# A minibinder against an EF-hand protein

An asparagine in one of the target's loops offers a polar foothold in a largely hydrophobic site. The target is an EF-hand domain-containing protein from Protostomia, and the binder has 74 residues in three helices.

Target sequence: MFALAVSTHFRLIFTIDMGSNASLVPQQEDLQTICQQTGFTAKEVQRLYSRFKILDKNNCEFLTRENLLCISEVNINPLGKRLIDVIMEDYGENNKIDFQQFIFLLAKFRRAKFKSSVTEFNTRNSKLRFLFDMYDRNHDMKIDRNELLEVLKMMIGGNVHDDQIEMIADHTINELDKDGDKSITFEEFCKTLDRIDADDKMSMKFLS

Starting binder: NRIERIKKLWKKVAKLIIKAVENGDGSDKLKNILKAMEMMVVLSFIFFLIDDDEVDEELDEAEELIDDLLDKID

The predicted pose of the binder on its target:
Amino acid sequence: MFALAVSTHFRLIFTIDMGSNASLVPQQEDLQTICQQTGFTAKEVQRLYSRFKILDKNNCEFLTRENLLCISEVNINPLGKRLIDVIMEDYGENNKIDFQQFIFLLAKFRRAKFKSSVTEFNTRNSKLRFLFDMYDRNHDMKIDRNELLEVLKMMIGGNVHDDQIEMIADHTINELDKDGDKSITFEEFCKTLDRIDADDKMSMKFLS
Amino acid sequence: NRIERIKKLWKKVAKLIIKAVENGDGSDKLKNILKAMEMMVVLSFIFFLIDDDEVDEELDEAEELIDDLLDKID
């Protein structure tokens, strides 16, 4: 059943590539390439595809903001909307995310229990880059005061006076900004988290 | 009831951030705020994927960590 579903998906890709010299090589290469790049096994890919199909309520072969907003556990998270923005804008295309984009995103959170489990996707820098992107709306590789303030207001707005939140943002920038431009670089951000085990804290622990 | 556990968890994280701000030098307390933000993001992302039973185990771990941090601030 799962093998047929995966075959049907790759059959569409194969149909589009009818001009190629090899009848089945694009489908085999696509699956093999996904597993090699991400480190997921074929069974894990099938499980993630099943989850993707559950989220794809309209059966369109892509996920929308509305599909992700239907997950109640994400909606009650004060950063849930920002997370969805990052996913759609940075990892999707045209406010849609297809299965390949979905699985490449999830590869960042695949556990790197052993050295052989590390790919280009689940490195420490890749995980910390995702967290940095939660702040860096304009993708200028820096977190400015307004970007930091927006995230803090989402997290604790309404529980703390705005002037206190502004003092926190200013203090944070003053502590972390080594070059005096009143922003936090990715390098400075990573130094703040240098004692945190990102693989332990930012990995799915049970996908098998 | 998972939703209520998650709501309580986020309230505790907000409380942790607020206490970190109130209790002294904002510099060291801000590192706790960044850690709590990291947890909010990761847990929300895991909720895209997880089977129901395994979510409860992740919630147990997160609740324990946040409760420990709240005790240390007091």

Every structure here is modelled, and each effect on binding comes from a computed interface score rather than an experiment. Mutations are always in the binder, and each step is compared with the running best.

## Along the middle helix

Step 1. What does S27K+M37T+D68E do? Binder Ser27 rests against target Glu175, while Met37 lies among target Leu79, Leu131, Met134, Tyr135, Val151 and Met155. Binder Asp68 has no steady partner.

Prediction: The trio is expected to enhance affinity and becomes the running best. Lys27 lies against target Leu176, and Glu68 stays free. Thr37 keeps target Leu79, Met134 and Tyr135, adding a hydrogen bond to the tyrosine. That bond may compensate for lost bulk, but no mutation can be credited alone.

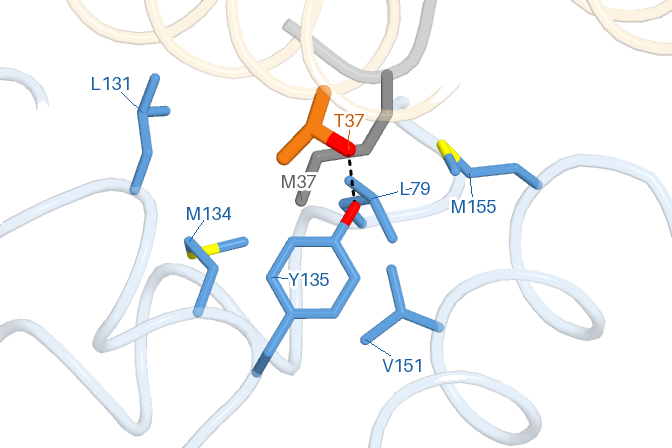
M37T near target Leu79, Met134 and Tyr135, with the old side chain gray, the new one orange and target residues blue. Only one of the repeated predictions is pictured each time, with dashes for its possible hydrogen bonds; some don't hold up in repeat predictions, and the text doesn't count them.

Step 2. How does K31Y+E38D+F48V fare? Binder Lys31 sits near the like charge of target Arg195, and Glu38 touches target Leu131. Binder Phe48 nestles among target Leu68, Ile71, Val74, Ile87 and Phe102.

Prediction: The score is about level, so the running best stays. Tyr31 covers target Thr192, Leu193, Arg195 and Ile196, and Asp38 touches Leu131 and Met202. Val48 keeps target Phe102 and forms a backbone hydrogen bond to Arg51. Gains and losses may cancel, or each may be small.

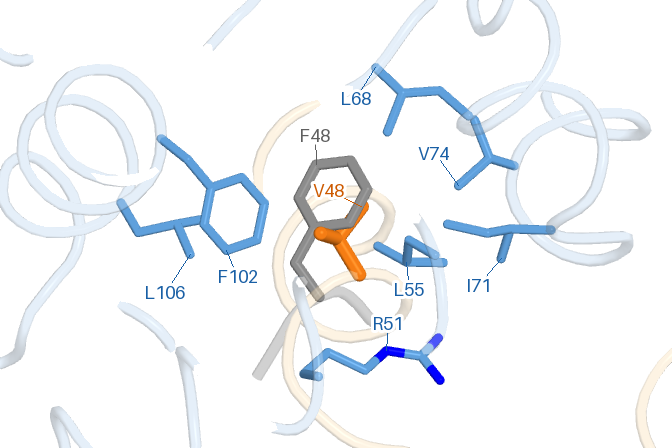
F48V beside target Arg51, Ile71 and Phe102.

Step 3. What about K31Y alone, removing the positive charge near target Arg195?

Prediction: Affinity is expected to hold roughly steady, and the mutation is dropped. Tyr31 touches target Thr192, but the binder shifts and its Glu54 loses a salt bridge to target Arg47. Removing the charge is apparently not enough.

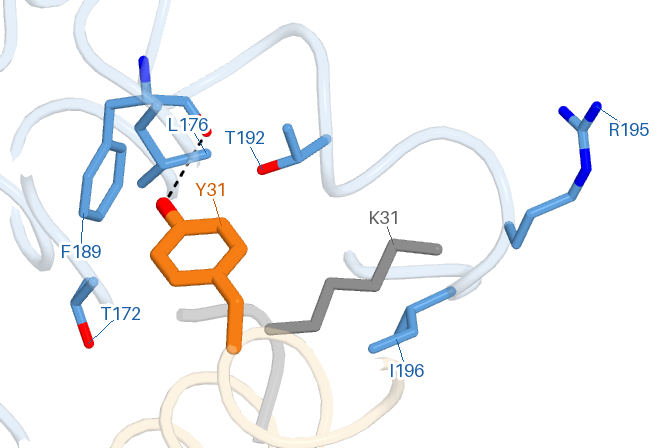
K31Y near target Thr192, Arg195 and Ile196.

Step 4. How does K31I compare, putting a branched hydrocarbon in place of the lysine near target Arg195?

Prediction: It also ties with the running best and is set aside. Ile31 meets target Thr192 and Ile196, while binder Lys27 now approaches Arg195, so the repulsion may simply have moved.

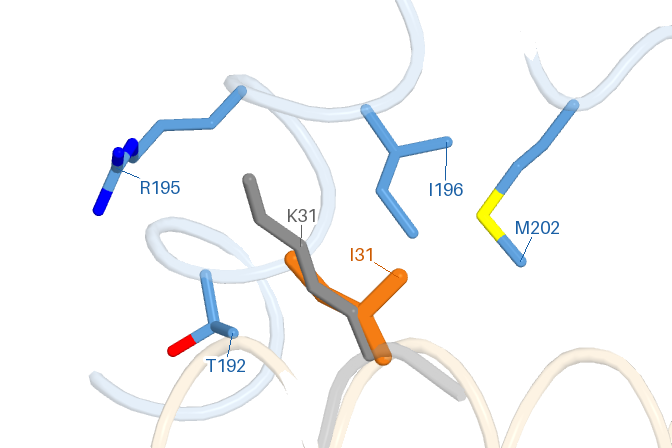
K31I beside target Thr192, Arg195 and Ile196.

Step 5. What follows from S44D, where the binder's serine hydrogen-bonds to target Asn77?

Prediction: Little change in affinity is expected, and serine stays. Asp44 preserves the bond and also touches target Val74 and Leu83. The cost of placing a charge beside hydrophobic groups may offset the added contact.

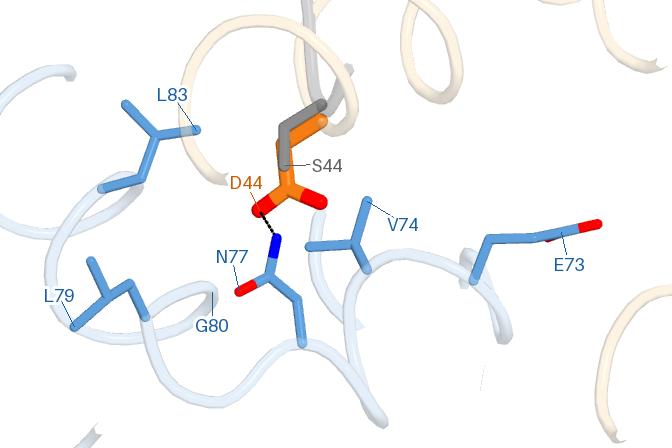
S44D with target Val74, Asn77 and Leu83.

Step 6. What happens with F45M? The binder's ring sits in a pocket of target Leu83, Ile87, Leu105, Leu106, Phe109 and Phe130.

Prediction: The two are comparable by the score, and phenylalanine remains. Met45 loses target Ile87 and Leu106 but keeps the rest, suggesting that a flexible hydrophobic chain can stand in for the ring.

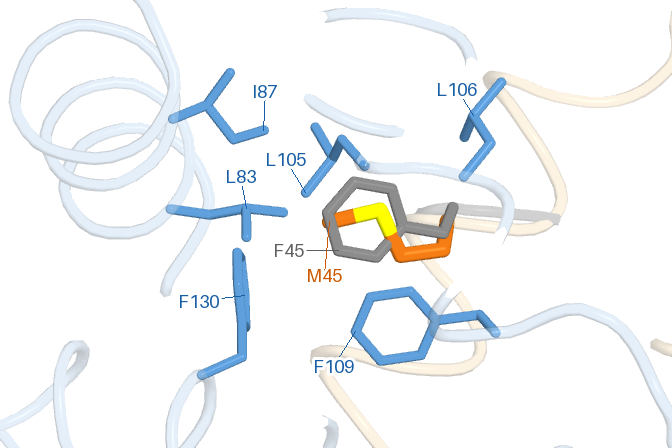
F45M among target Leu83, Leu105, Phe109 and Phe130.

## The edges of the interface

Step 7. What does I50Y do in the loop after the binder's middle helix, where isoleucine only grazes target Arg51?

Prediction: Tyrosine is superior by the score and joins the running best. It lies against target Met204 and Lys205, hydrogen-bonds to the Lys205 backbone, and uses its own backbone to bond with Arg51. Its length and hydroxyl probably let it engage surface that isoleucine leaves unused.

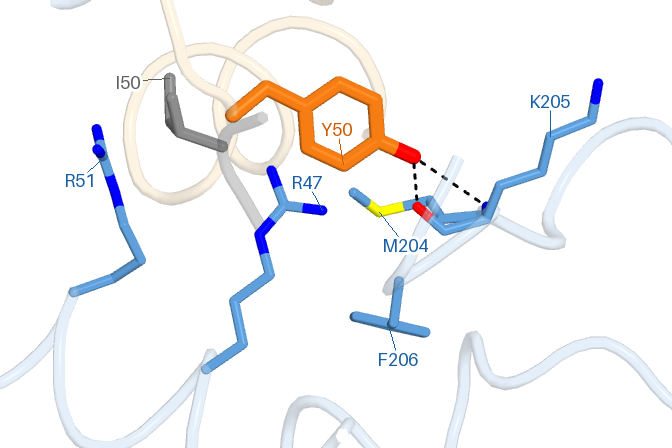
I50Y near target Arg51, Met204 and Lys205.

Step 8. How does E22F fare on the binder's first helix, where glutamate has no lasting target contact?

Prediction: Expected affinity is essentially unchanged, and the mutation is not kept. Phe22 reaches target Val160, Gln164 and Ile168, but this patch may be too exposed to reward a ring.

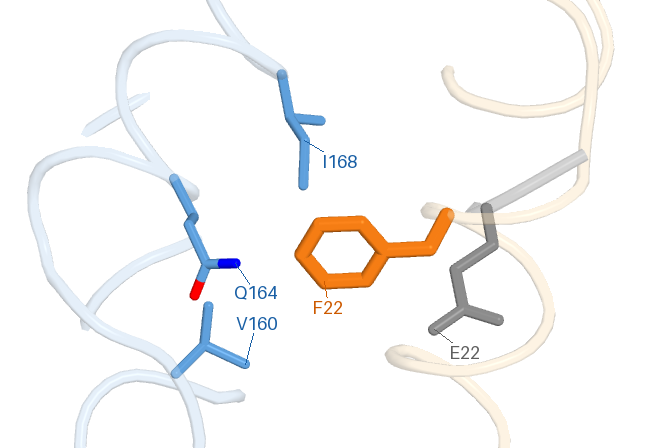
E22F against target Val160, Gln164 and Ile168.

Step 9. What about K31F, with the binder's lysine now resting on target Ile196?

Prediction: This mutation is expected to enhance affinity and is carried forward. Phe31 lies against target Thr192, Arg195 and Asp200, and binder Lys35 gains target Leu193. A flat ring without a hydroxyl may fit this surface particularly well. However, tyrosine and isoleucine were tried before I50Y, so the background could also matter.

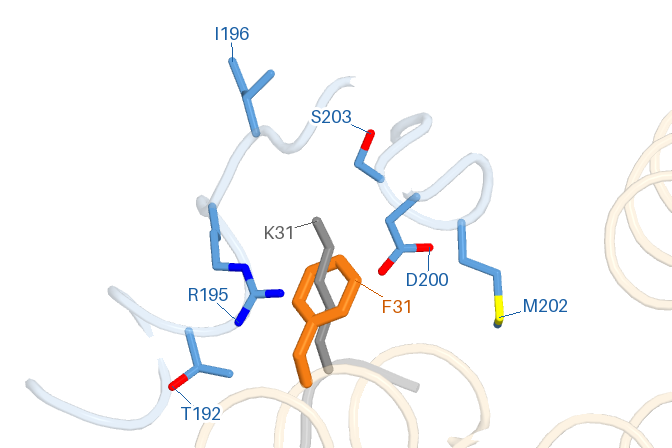
K31F beside target Thr192, Arg195 and Asp200.

## Side chains of the first two helices

Step 10. What is the effect of I3F+W10F+F48V? Binder Ile3 touches target Ser72, Glu73 and Ile76, and Trp10 covers target Asn77 and Pro78. Binder Phe48 now meets target Arg51, Leu55, Ile71, Phe102 and Leu106.

Prediction: The combination is far inferior by the score and is discarded. Phe3 loses target Glu73, Phe10 adds Ile76, and Val48 retains only Phe102 and a backbone bond to Arg51. The binder shifts, losing its hold on target Glu175 and Leu176. Shrinking two aromatic residues together may unsettle it, though this step cannot assign blame.

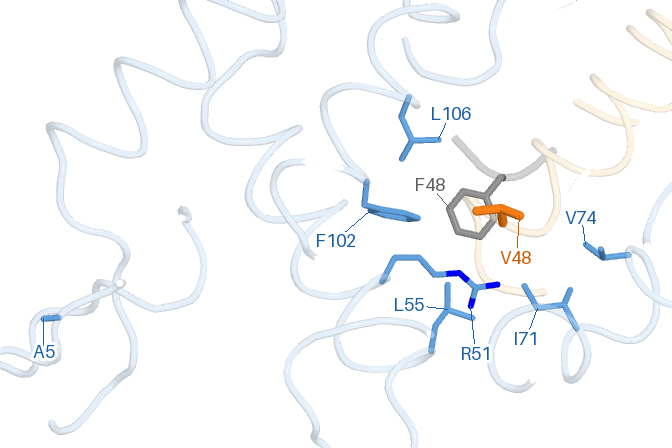
F48V, one of this step's mutations, near target Arg51, Leu55 and Phe102.

Step 11. What does F48V do alone, taking the ring from between target Leu55, Ile71, Phe102 and Leu106?

Prediction: It scores about the same as the running best, which stands. Val48 touches target Ile71 and Leu106 and bonds through its backbone to Arg51. A smaller hydrophobic residue seems adequate, so F48V alone does not explain step 10.

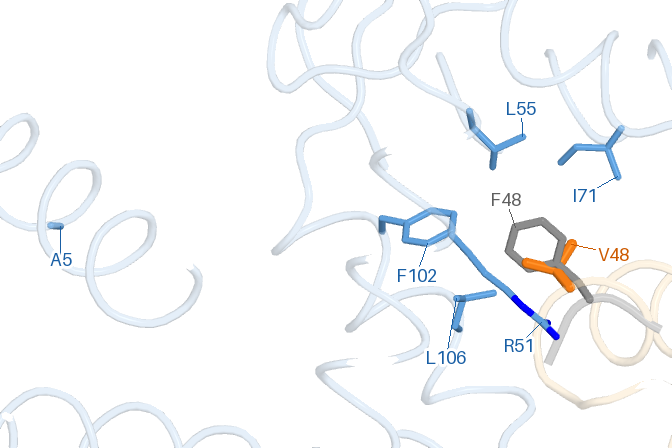
F48V with target Arg51, Ile71 and Leu106.

Step 12. How does F31Y+L34I+K35R fare? Binder Phe31 touches target Thr192, Arg195 and Asp200. Binder Leu34 meets target Tyr135, Phe189, Thr192 and Leu193, while Lys35 lies along Leu193 and Met202.

Prediction: The set is expected to reduce affinity and is not adopted. As the binder shifts, Tyr31 settles on target Thr192, Leu193 and Ile196. Ile34 loses target Tyr135 and Thr192, and Arg35 only brushes Ile196. These conservative swaps may together spoil a close fit, but their shares are unknown.

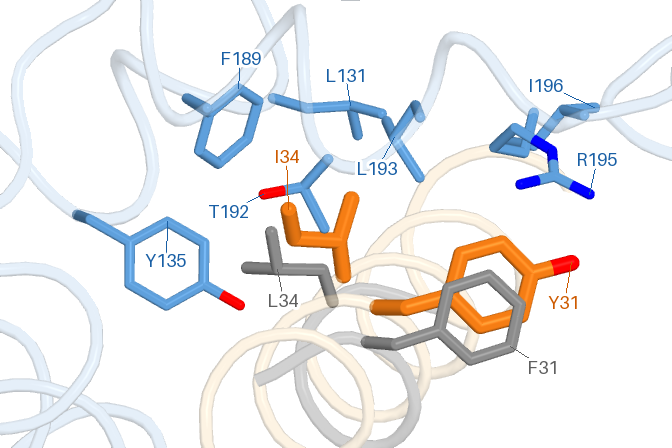
F31Y+L34I near target Tyr135, Phe189, Thr192 and Leu193.

Step 13. What about I3F alone, where isoleucine touches target Ser72, Glu73 and Ile76?

Prediction: No appreciable change in affinity is expected, and isoleucine stays. Phe3 keeps the same partners. With I3F and F48V each tolerated, the loss in step 10 points to W10F or to the mutations acting together.

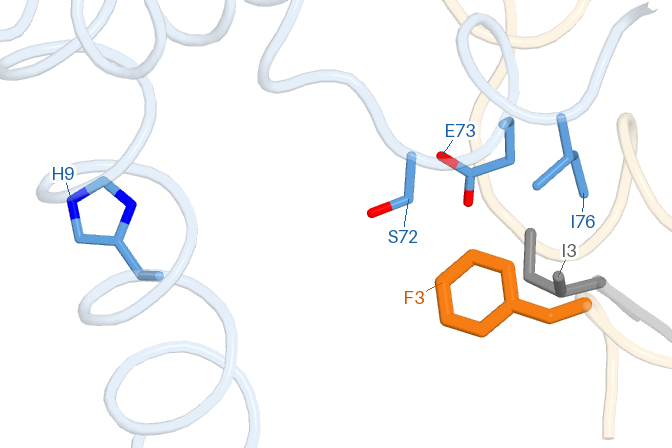
I3F against target Ser72, Glu73 and Ile76.

## The third helix and its neighbour

Step 14. What does D52H do at the start of the binder's third helix, where aspartate has no steady target partner?

Prediction: Histidine is inferior by the score, so aspartate stays. His52 also lacks a partner, yet the binder shifts, and its Lys35, Glu38 and Val41 lose contacts. No direct interaction explains this. Aspartate often stabilizes the start of a helix and may do so here.

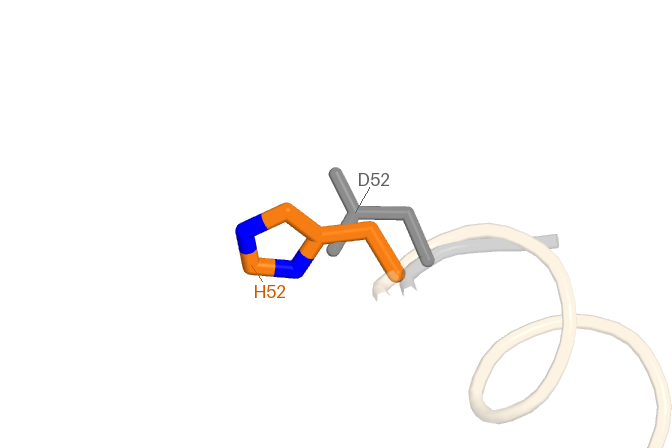
D52H, with the old binder laid onto the new pose and no target residue close enough to draw.

Step 15. What happens with E38Y on the middle helix, where glutamate touches target Leu131 and Leu207?

Prediction: The mutation is expected to reduce affinity and is left out. Tyr38 keeps target Leu131 and trades Leu207 for Lys201 and Met202, while binder Phe31 and Leu34 lose target Thr192. The ring's bulk may displace them, which fits the smaller aspartate being tolerated within step 2.

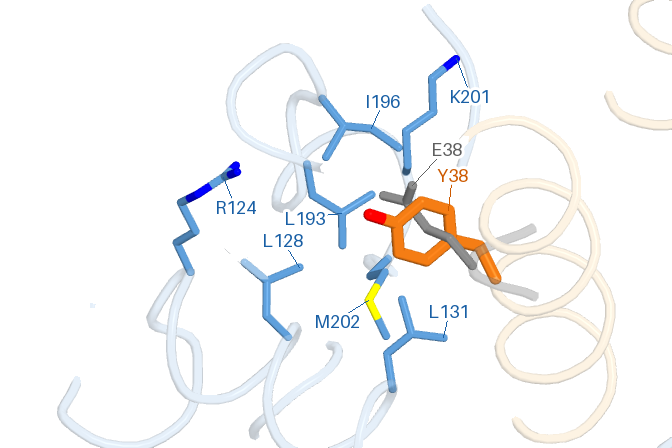
E38Y among target Leu131, Lys201 and Met202.

Step 16. How does L69E fare, where the binder's leucine rests on target Met202?

Prediction: The variant is inferior by the score, and leucine remains. Glu69 finds no steady partner, and binder Leu34, Lys35 and Glu38 lose contacts too. A charged group is probably a poor replacement for hydrophobic cover over methionine.

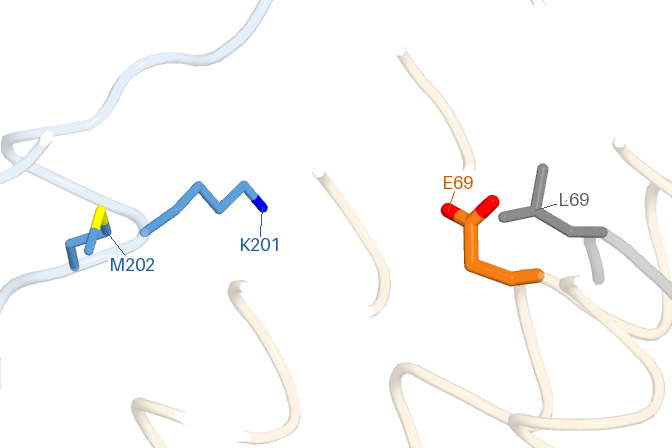
L69E near target Lys201 and Met202.

## The whole interface

The best design carries S27K+K31F+M37T+I50Y+D68E. It is far superior to the start by the score, and its interface is predicted with confidence.

Final binder: NRIERIKKLWKKVAKLIIKAVENGDGKDKLFNILKATEMMVVLSFIFFLYDDDEVDEELDEAEELIDELLDKID

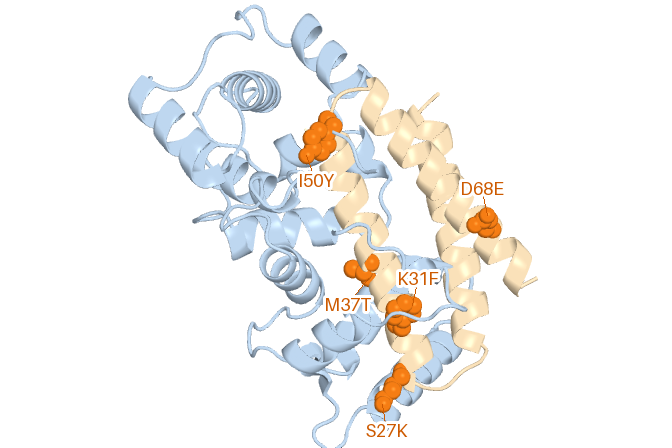
The final complex, with the target pale blue, the binder pale orange and side chains that differ from the start as orange spheres.

The predictions favor a hydrophobic middle helix, with binder Val41, Phe45, Phe48 and Leu49 facing the target surface around Phe102, Leu106, Phe109 and Phe130. Methionine at 45 or valine at 48 is tolerated without gain. Small polar residues supply hydrogen bonds, from binder Thr37 to target Tyr135 and from Ser44 to Asn77.

The individually supported gains are aromatic: phenylalanine at 31, against target Thr192 and Arg195, and tyrosine at 50. In the final model Tyr50 bonds to the backbone of target Arg111, so its exact partner is uncertain.

The predictions also favor keeping binder Asp52 and the hydrophobic Leu69 and, on evidence from combined mutations only, Trp10, Leu34 and Lys35. They argue against a bulky ring at 38, histidine at 52 and a negative charge at 69.